# Ranking minibinder variants against a bacterial tetraphosphatase

The target is the asymmetrical bis(5'-nucleosyl)-tetraphosphatase from Lactobacillaceae: MTTEVASGAVVYRVKKGQPEYLLLKSATSNFWGFPKGHVEGDEKLDETAIREIREETQLHVQIDTHYHDELQYDMANGNHKEVHLFTSEVPADAQVTKQDVEISDYGWFTAAEAVDRLTYDNLKQLMKRAHQYISAKIAAK

The starting design is a 72-residue helical minibinder: QSIAEYRALMRSRGEPLYVYYKRLRRLYDEANEDEHGRTAEEVAAIYAELRGQLPERDREAFREAYRFLFGQ

The predicted pose of the binder on its target:
């Protein structure tokens, strides 16, 4: 059994006091998800998230490590998967340039739209938890 | 040769091979998740399409990656 580790972030922008969340559609699965990818070399989890977000979207981000969520599941090949997600605010006018080979579509969604669009139930629940954190952060400003 | 070591090798080769490898790896991940019903024939068809998009100089390395991931 091998543990595979991936890292990414719930990337969001704030427009008129409301968060909108970046989702990517995989060109392979046609599933919607958050920007993420596998840890490479001896990267720390936030370094992986920054690199994967840059590779998939050309966004240059900083990671908010105060929010750190984790999903775990077993794969059919006998490996164990860990997915680590942080949060990352980007400017409201940030421009996404998707990596066309990997990503077939992208969009900015409200929390409700993102929950509906996300393919996996564990990601839908993570979106809800992240939205609670981000909403509180926005309200505290 | 571990998956992590292989990924670093592919990253050192740069684009376009690295990006195509990442997509091939996503296909591998999906084939190993119970929720997806892709057959080995469908996987091979997607692989062949991706290989055909790569420059000639990268095709051998991409085929080796396919073999490494899928045991072909």
């Amino acid at each position: 059994m091998t543990t595979e580790v991936a890292s990414g972030a719930v990337v969001y922008r704030v427009k008129k006091g409301q968060p909108e969340y970046l989702l990517l559609k995989s060109a392979t699965s046609n599933f919607w998800g958050f920007p993420k990818g596998h840890v490479e070399g001896d990267e720390k989890l936030d370094e992986t998230a920054i690199r994967e977000i840059r590779e998939e979207t050309q966004l240059h981000v900083q990671i908010d490590t105060h929010y750190h969520d984790e999903l775990q599941y077993d794969m059919a090949n006998g490996n164990h998967k860990e997915v680590h997600l942080f949060t990352s605010e980007v400017p409201a006018d940030a421009q996404v340039t998707k990596q066309d080979v990997e990503i077939s579509d992208y969009g900015w969604f409200t929390a409700a739209e993102a929950v509906d669009r996300l393919t996996y139930d564990n990601l839908k629940q993570l979106m809800k938890r992240a939205h609670q954190y981000i909403s509180a952060k926005i309200a505290a400003k | 040769q571990s998956i992590a070591e292989y990924r670093a090798l592919m990253r050192s080769r740069g684009e376009p091979l690295y990006v195509y490898y990442k997509r091939l790896r996503r296909l591998y991940d999906e084939a190993n998740e119970d929720e997806h019903g892709r057959t080995a024939e469908e996987v091979a068809a997607i692989y062949a399409e991706l290989r055909g998009q790569l420059p000639e100089r990268d095709r051998e390395a991409f085929r080796e990656a396919y073999r490494f991931l899928f045991g072909q």

The site on the target is rich in glutamates, among them Glu4, Glu40, Glu43, Glu52, Glu55 and Glu102. It also offers His38, Met75 and Val101 as surfaces to pack against, and a polar loop at Thr28 and Ser29. The binder meets it mainly with helix 2, helped by helix 1 and the loop after helix 2.

All structures and outcomes here are computed predictions, and none has been checked by experiment. Each round edits the best design so far, called the incumbent, and is judged against it.

## Round 1

Does changing binder leucine 27 to isoleucine weaken the predicted interaction? Yes, the modelled interaction weakens, and the starting design remains the incumbent.

Leu27, in helix 2, rests against target Thr28. With isoleucine, the binder cannot be placed reliably, so there are no new contacts to compare. Isoleucine branches close to the backbone and suits a helix less well than leucine, which may contribute.

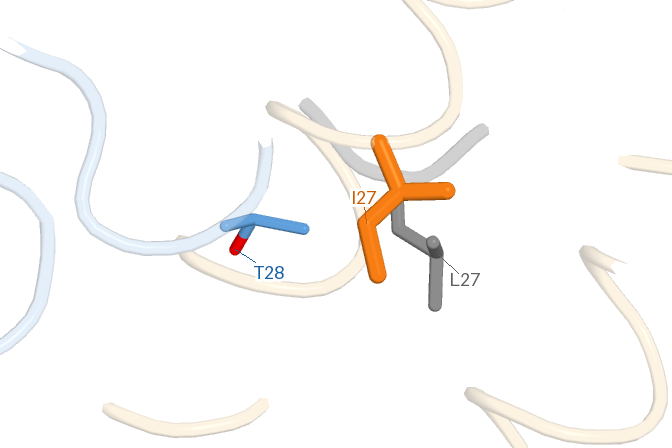
Leucine 27 to isoleucine beside target Thr28, with the old side chain gray, the new one orange and target residues blue. The close-ups each come from a single predicted structure, whose polar contacts are dashed; some don't hold up in repeat predictions, and the text doesn't count them.

## Round 2

How does changing binder arginine 7 to alanine affect the design? It is predicted to outperform the incumbent by a wide margin, and Ala7 is carried forward.

Arg7, in helix 1, lies against target His38 and Glu40 and hydrogen bonds to the backbone of Val39. Alanine keeps only the Glu40 contact, but binder Ala4 and Tyr18 now also pack against that glutamate, and Ala4 forms a backbone-to-backbone hydrogen bond with target Gly41. The small side chain probably lets helix 1 settle closer to this loop. Even beside an acidic residue, arginine can cost more in bulk than it offers in charge.

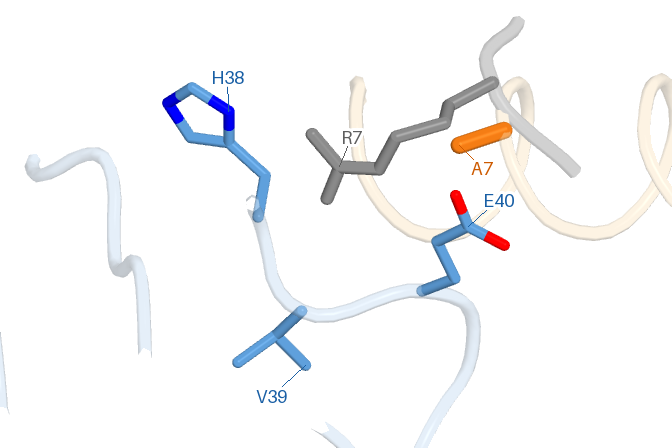
Arginine 7 to alanine, with target His38, Val39 and Glu40.

## Round 3

Which is predicted to bind more strongly, the incumbent or a variant changing tyrosine 18 to lysine and tyrosine 28 to arginine? The incumbent is, by a large margin, so it stays.

Both positions lie in helix 2. Binder Tyr18 hydrogen bonds to target Glu40, Arg51 and Glu55, whereas Lys18 makes only a salt bridge to Glu55. Binder Tyr28 hydrogen bonds to target Glu4, Asn77 and Asn79 and lies against Glu4 and Met75, whereas Arg28 only pairs with Glu4. Complementary charge seems a poor substitute for rings that both pack and hydrogen bond, though the loss cannot be assigned to either edit alone.

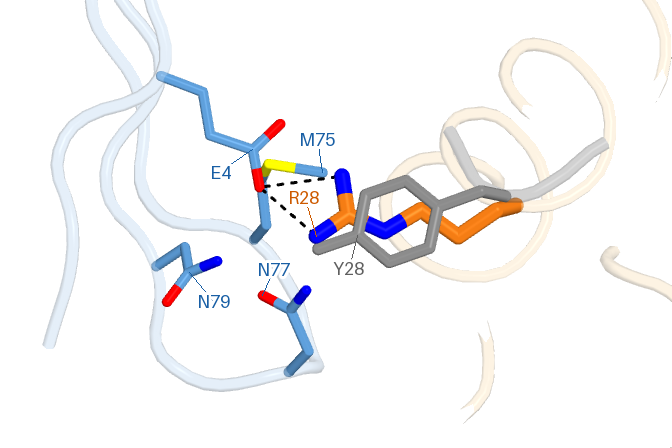
Tyrosine 28 to arginine, with target Glu4, Met75, Asn77 and Asn79.

## Round 4

Suppose someone claims that changing arginine 25 to leucine gives a better binder. Do the predictions agree? They do, and the variant becomes the incumbent.

Binder Arg25, in helix 2, forms a salt bridge with target Glu4 and both hydrogen bonds to and packs against His38. Leucine keeps just the packing. Target His38 meanwhile gains a contact with binder Ile3 and a hydrogen bond with binder Asp29, and binder Lys22 pairs with target Glu40 in place of Glu102. A compact nonpolar side chain plausibly lets its neighbors gather around the histidine ring.

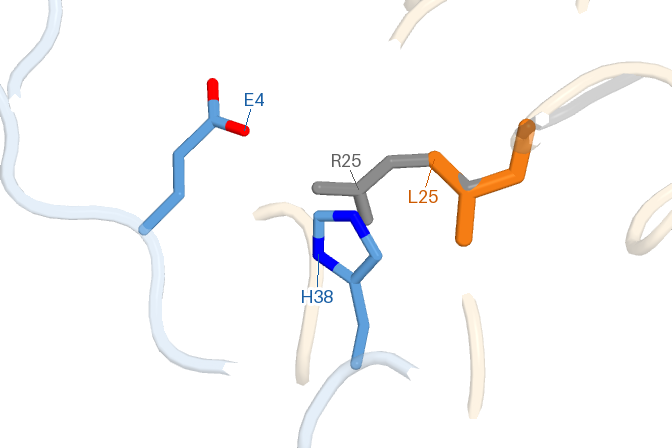
Arginine 25 to leucine, with target Glu4 and His38.

## Round 5

Where does a binder changing glutamate 30 to serine and asparagine 32 to tryptophan land relative to the incumbent? It lands far below in the predictions, and both edits are dropped.

In helix 2, Glu30 hydrogen bonds to target Ser26 and Ser29, while Asn32 nestles against target Met75 and Asn77 and bonds to the backbone at Ala76 and Asn77. The variant yields no trustworthy bound structure. Serine may be too short or tryptophan too bulky, but the two effects cannot be separated.

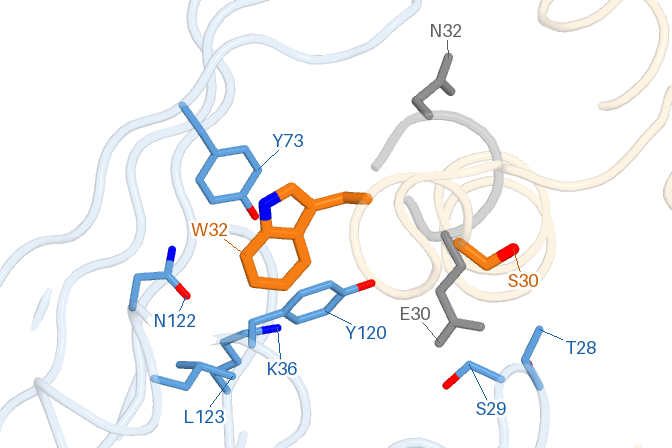
Glutamate 30 to serine and asparagine 32 to tryptophan, laid onto the incumbent's pose, with target residues including Thr28, Ser29, Tyr73 and Tyr120.

## Round 6

Is changing binder tyrosine 28 to glutamine an upgrade? No, it is predicted to be a large downgrade, and tyrosine stays.

Glutamine only grazes target Glu4, giving up the tyrosine's hydrogen bonds and its packing against Met75. Binder Asp29 also loses hold of target His38, and binder Glu33 of target Met75. This single edit shows that position 28 matters in its own right, perhaps because the ring helps seat the surrounding stretch of helix.

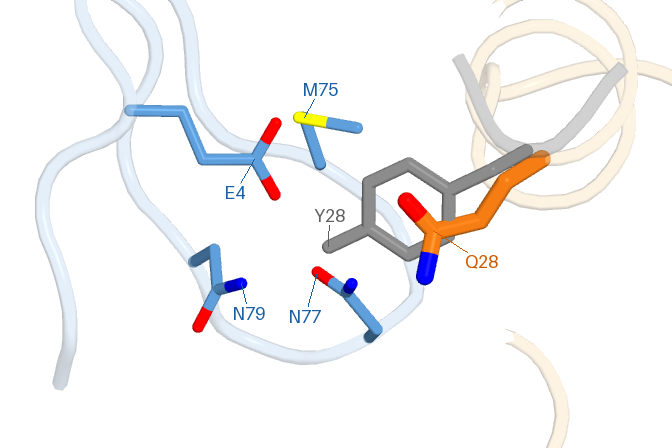
Tyrosine 28 to glutamine, with target Glu4, Met75, Asn77 and Asn79.

## Round 7

Does changing binder glutamate 49 to arginine weaken the modelled interaction? No, it is predicted to be essentially unaffected, and the incumbent stays.

Position 49 lies in helix 3, and neither side chain makes a lasting contact with the target. Reversing a charge away from the interface appears to offer little, even against an acidic site.

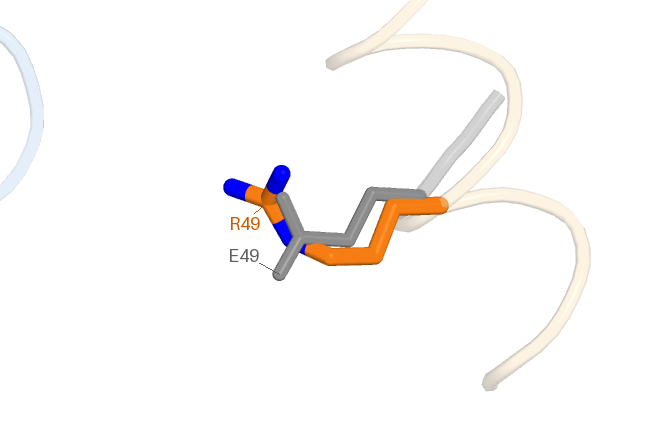
Glutamate 49 to arginine, with no target residue near enough to draw.

## Round 8

How does the binder fare on changing alanine 7 to serine and arginine 23 to alanine? It is predicted to outperform the incumbent, and both edits are carried forward.

Ser7 stays small and touches target Glu40 as alanine does. In helix 2, Ala23 keeps the packing against target Val101 but gives up the arginine's contact with Ala27 and its hydrogen bonds to Thr28 and the Val101 backbone. Target Thr28 gains a hydrogen bond with binder Glu30 and loses contact with binder Leu27. Removing a long arginine may again ease the fit, but neither edit is tested alone.

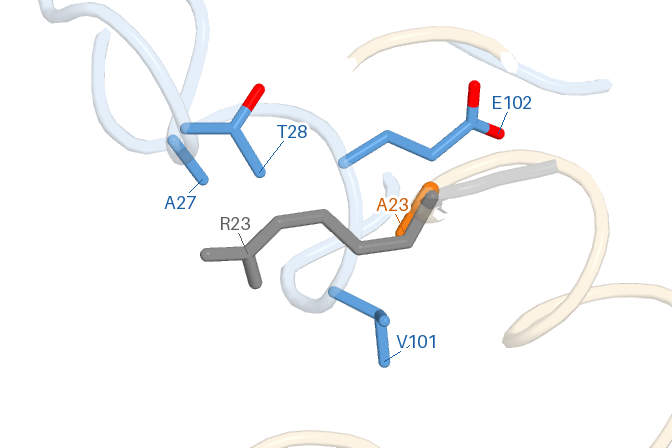
Arginine 23 to alanine, with target Ala27, Thr28, Val101 and Glu102.

## Round 9

Which is expected to bind more strongly, the incumbent or its valine 19 to threonine variant? Neither: they look equivalent in the model, and valine stays.

Threonine has nearly the shape of valine, and from helix 2 both lean on target Gln99 and Val101. Shape may therefore matter more here than strict hydrophobicity. The salt bridge from binder Lys22 to target Glu40 disappears at no evident cost.

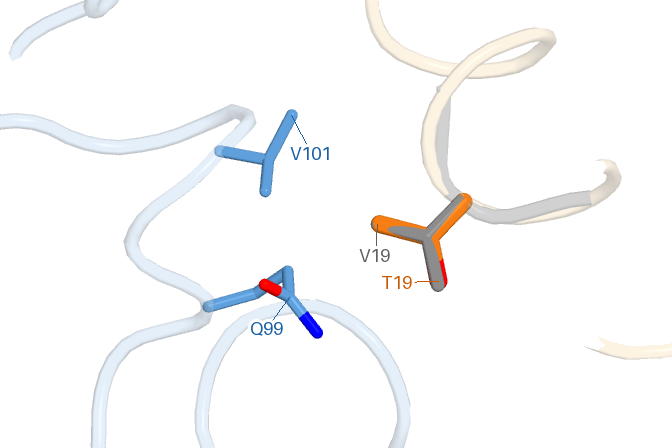
Valine 19 to threonine, with target Gln99 and Val101.

## Round 10

Is it fair to claim that changing alanine 4 to arginine makes a better binder? No, predicted binding is about equal, and alanine stays.

Binder Arg4 preserves the backbone-to-backbone bond with target Gly41, adds a hydrogen bond to the same residue's backbone and lies against Val39. There is evidently room for a long positive side chain here, but extra contacts need not improve a design.

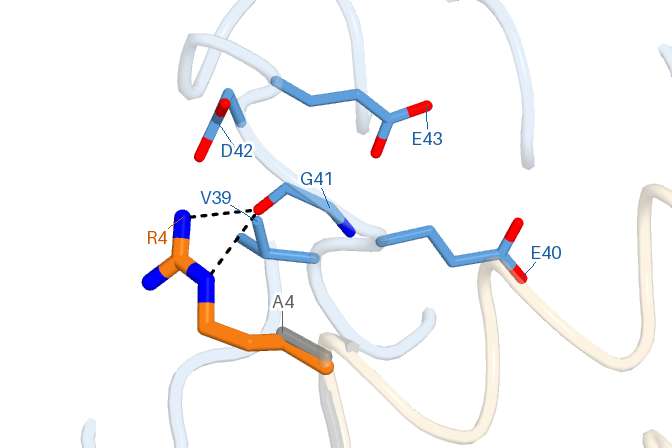
Alanine 4 to arginine, with the target loop from Val39 to Glu43.

## Round 11

Where does a binder changing tyrosine 20 to glutamine and glutamate 35 to arginine land? It is computed to be on par with the incumbent, and neither edit is kept.

Tyr20, in helix 2, packs against target Val101, which glutamine only brushes. In the binder's loop, Arg35 settles against target Tyr120, which glutamate hardly reaches, and binder His36 gains contact with target Phe31. A loss and a gain may cancel, or both edits may matter little.

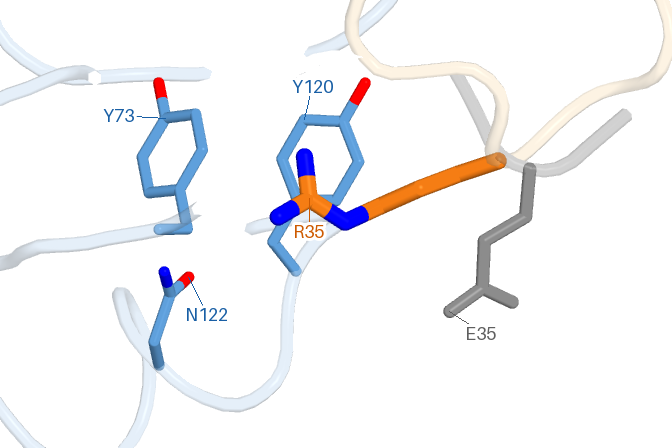
Glutamate 35 to arginine, with target Tyr73, Tyr120 and Asn122.

## Round 12

Is changing binder arginine 26 to lysine an upgrade? No, the prediction is a sideways move, and arginine stays.

From helix 2, both side chains form salt bridges with target Glu56 and Glu102, while the packing shifts from target Ser26 to Glu102. Similar charge and reach are consistent with the similar result.

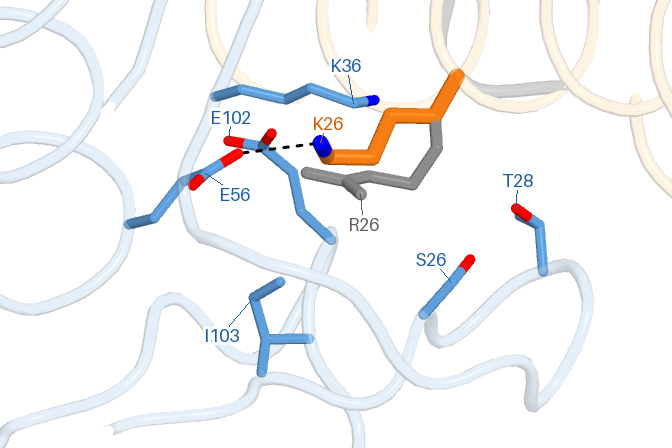
Arginine 26 to lysine, with target residues including Ser26, Glu56 and Glu102.

## Round 13

Does changing binder leucine 50 to phenylalanine weaken the predicted interaction? No, it is essentially unchanged in the model, and the incumbent stays.

Leu50, in helix 3, scarcely reaches target Val101, while the larger ring rests on target Thr28. Binder Ala4 gains contact with target Val39, and binder Lys22 loses its packing against target Glu102. These look like minor rearrangements around a peripheral position.

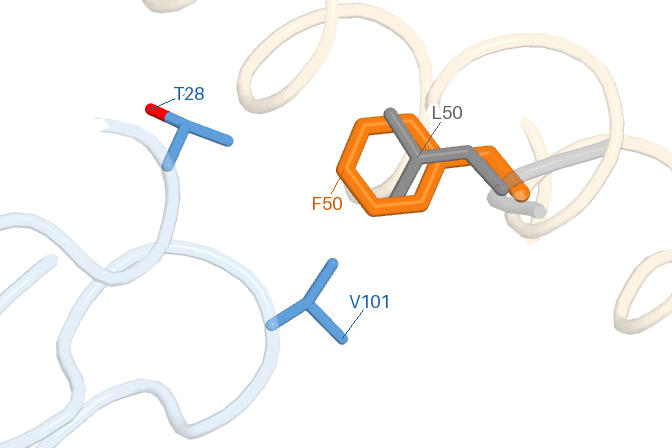
Leucine 50 to phenylalanine, with target Thr28 and Val101.

## Round 14

How does changing binder alanine 4 to glutamate affect the design? It is predicted to underperform the incumbent by a wide margin, and alanine stays.

The backbone bond to target Gly41 is lost, and the glutamate only skims Val39, Glu40 and Gly41. Binder Arg11 and Lys22 lose salt bridges to target Glu43 and Glu40 respectively, and binder Val19 leaves target Gln99. Since the larger arginine is tolerated here, repulsion from the acidic loop is a likelier cause than size.

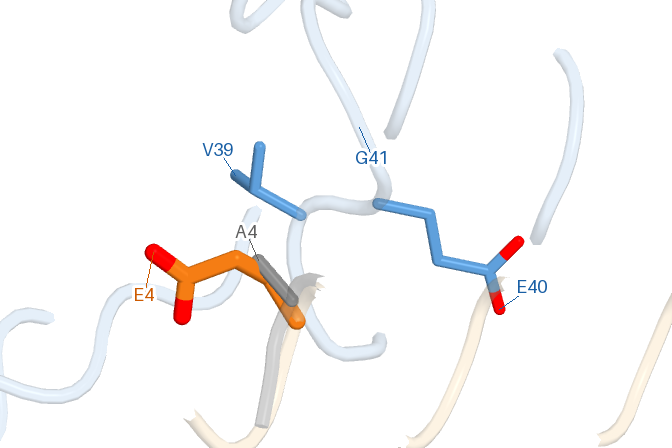
Alanine 4 to glutamate, with target Val39, Glu40 and Gly41.

## Round 15

Which is predicted to bind more strongly, the incumbent or its aspartate 34 to proline variant? Neither comes out ahead, and aspartate stays.

Binder Asp34 touches target Phe31, whereas proline touches Tyr73. Binder Glu33 and His36 gain contact with target Tyr120, while Glu33 loses its salt bridge to target Lys81. Position 34 lies in a loop, which probably accommodates proline more easily than the middle of a helix would.

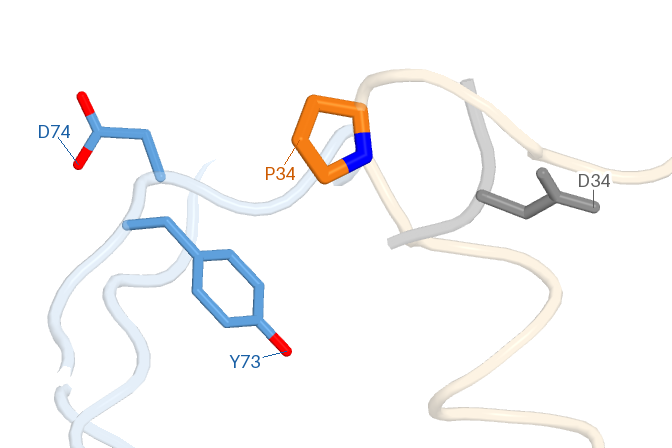
Aspartate 34 to proline, with the old binder laid onto the new pose beside target Tyr73 and Asp74.

## Round 16

Do the predictions support a claim that changing arginine 26 to glutamine improves the binder? No, the two designs are about equal, and the incumbent stays.

Binder Gln26 gives up the salt bridges to target Glu56 and Glu102, and instead hydrogen bonds to target Ser26, Thr28 and the Glu102 backbone. Taken with the lysine result, this suggests that a long polar side chain suffices here, with or without a positive charge.

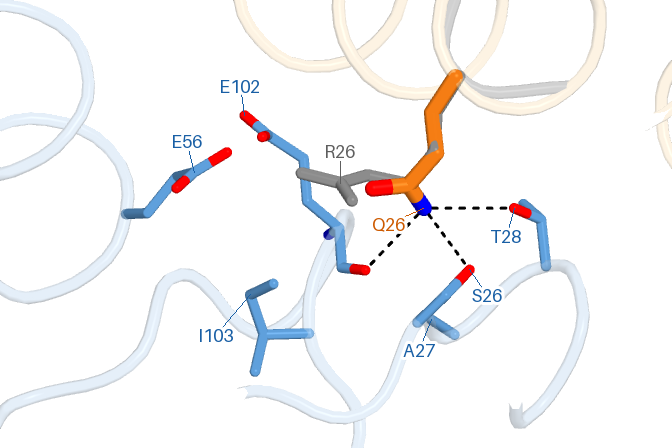
Arginine 26 to glutamine, with target residues including Ser26, Thr28, Glu56 and Glu102.

## Round 17

Where does changing binder tyrosine 28 to histidine place the design? It is predicted to be on par with the incumbent, and tyrosine stays.

Histidine still hydrogen bonds to and packs against target Glu4, though it loses the contacts with Met75 and Asn77. Given how poorly glutamine fares, the important feature seems to be a flat polar ring held against that glutamate.

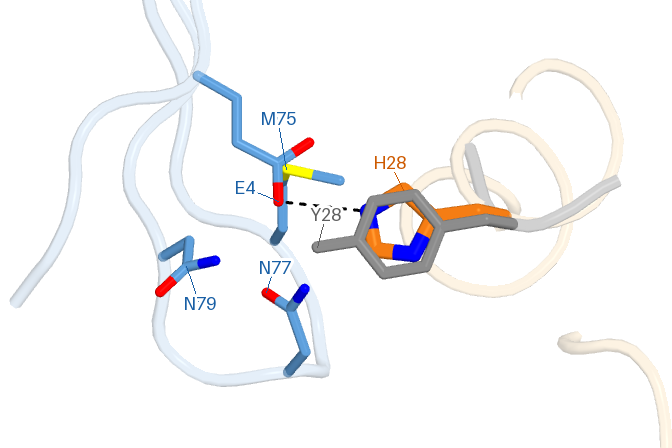
Tyrosine 28 to histidine, with target Glu4, Met75, Asn77 and Asn79.

## Round 18

Is changing binder tyrosine 28 to glutamate an upgrade? No, the computed result is a large downgrade, and the incumbent stays.

The ring's packing and hydrogen bonds vanish, and a negative charge now sits near target Glu4. Repulsion may contribute, but neutral glutamine also ranks far lower, so loss of the ring is the explanation that best fits the whole series.

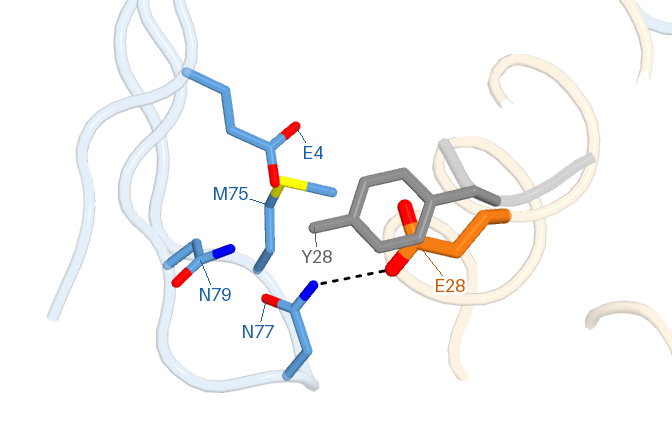
Tyrosine 28 to glutamate, with target Glu4, Met75, Asn77 and Asn79.

## What the target wants from a binder

The best design overall is the incumbent from round 8: QSIAEYSALMRSRGEPLYVYYKALLRLYDEANEDEHGRTAEEVAAIYAELRGQLPERDREAFREAYRFLFGQ

It differs from the start by arginine 7 to serine, arginine 23 to alanine and arginine 25 to leucine. It ranks far above the start, with a confidently predicted interface.

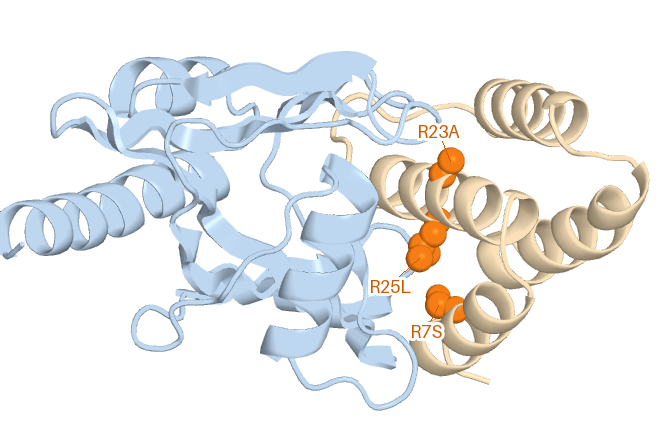
The whole final complex, with the target pale blue, the binder pale orange and side chains that differ from the start as orange spheres.

The predictions favor an interface carried by binder helix 2. The clearest preference is a hydrogen-bonding ring, tyrosine or histidine, at position 28 against target Glu4. Binder Tyr18, Glu30 and Asn32 make close polar contacts and look worth keeping, though each is tested only in a paired edit. Binder Arg11 and Lys22, never varied, supply salt bridges to the target's glutamates.

Despite the acidic site, the predictions favor fit over added positive charge: a small residue at binder position 7, leucine at 25 against target His38, and alanine at 23, at least alongside Ser7. Binder position 4 accepts alanine or arginine, both of which preserve the backbone bond to target Gly41. Position 19 accepts valine or threonine, and position 26 arginine, lysine or glutamine. The edits tried in helix 3 and the loop before it change little.

On the binder, the predictions disfavor glutamate at position 4, glutamine or glutamate at 28, isoleucine at 27, and exchanging Tyr18 and Tyr28 together for flexible positive side chains.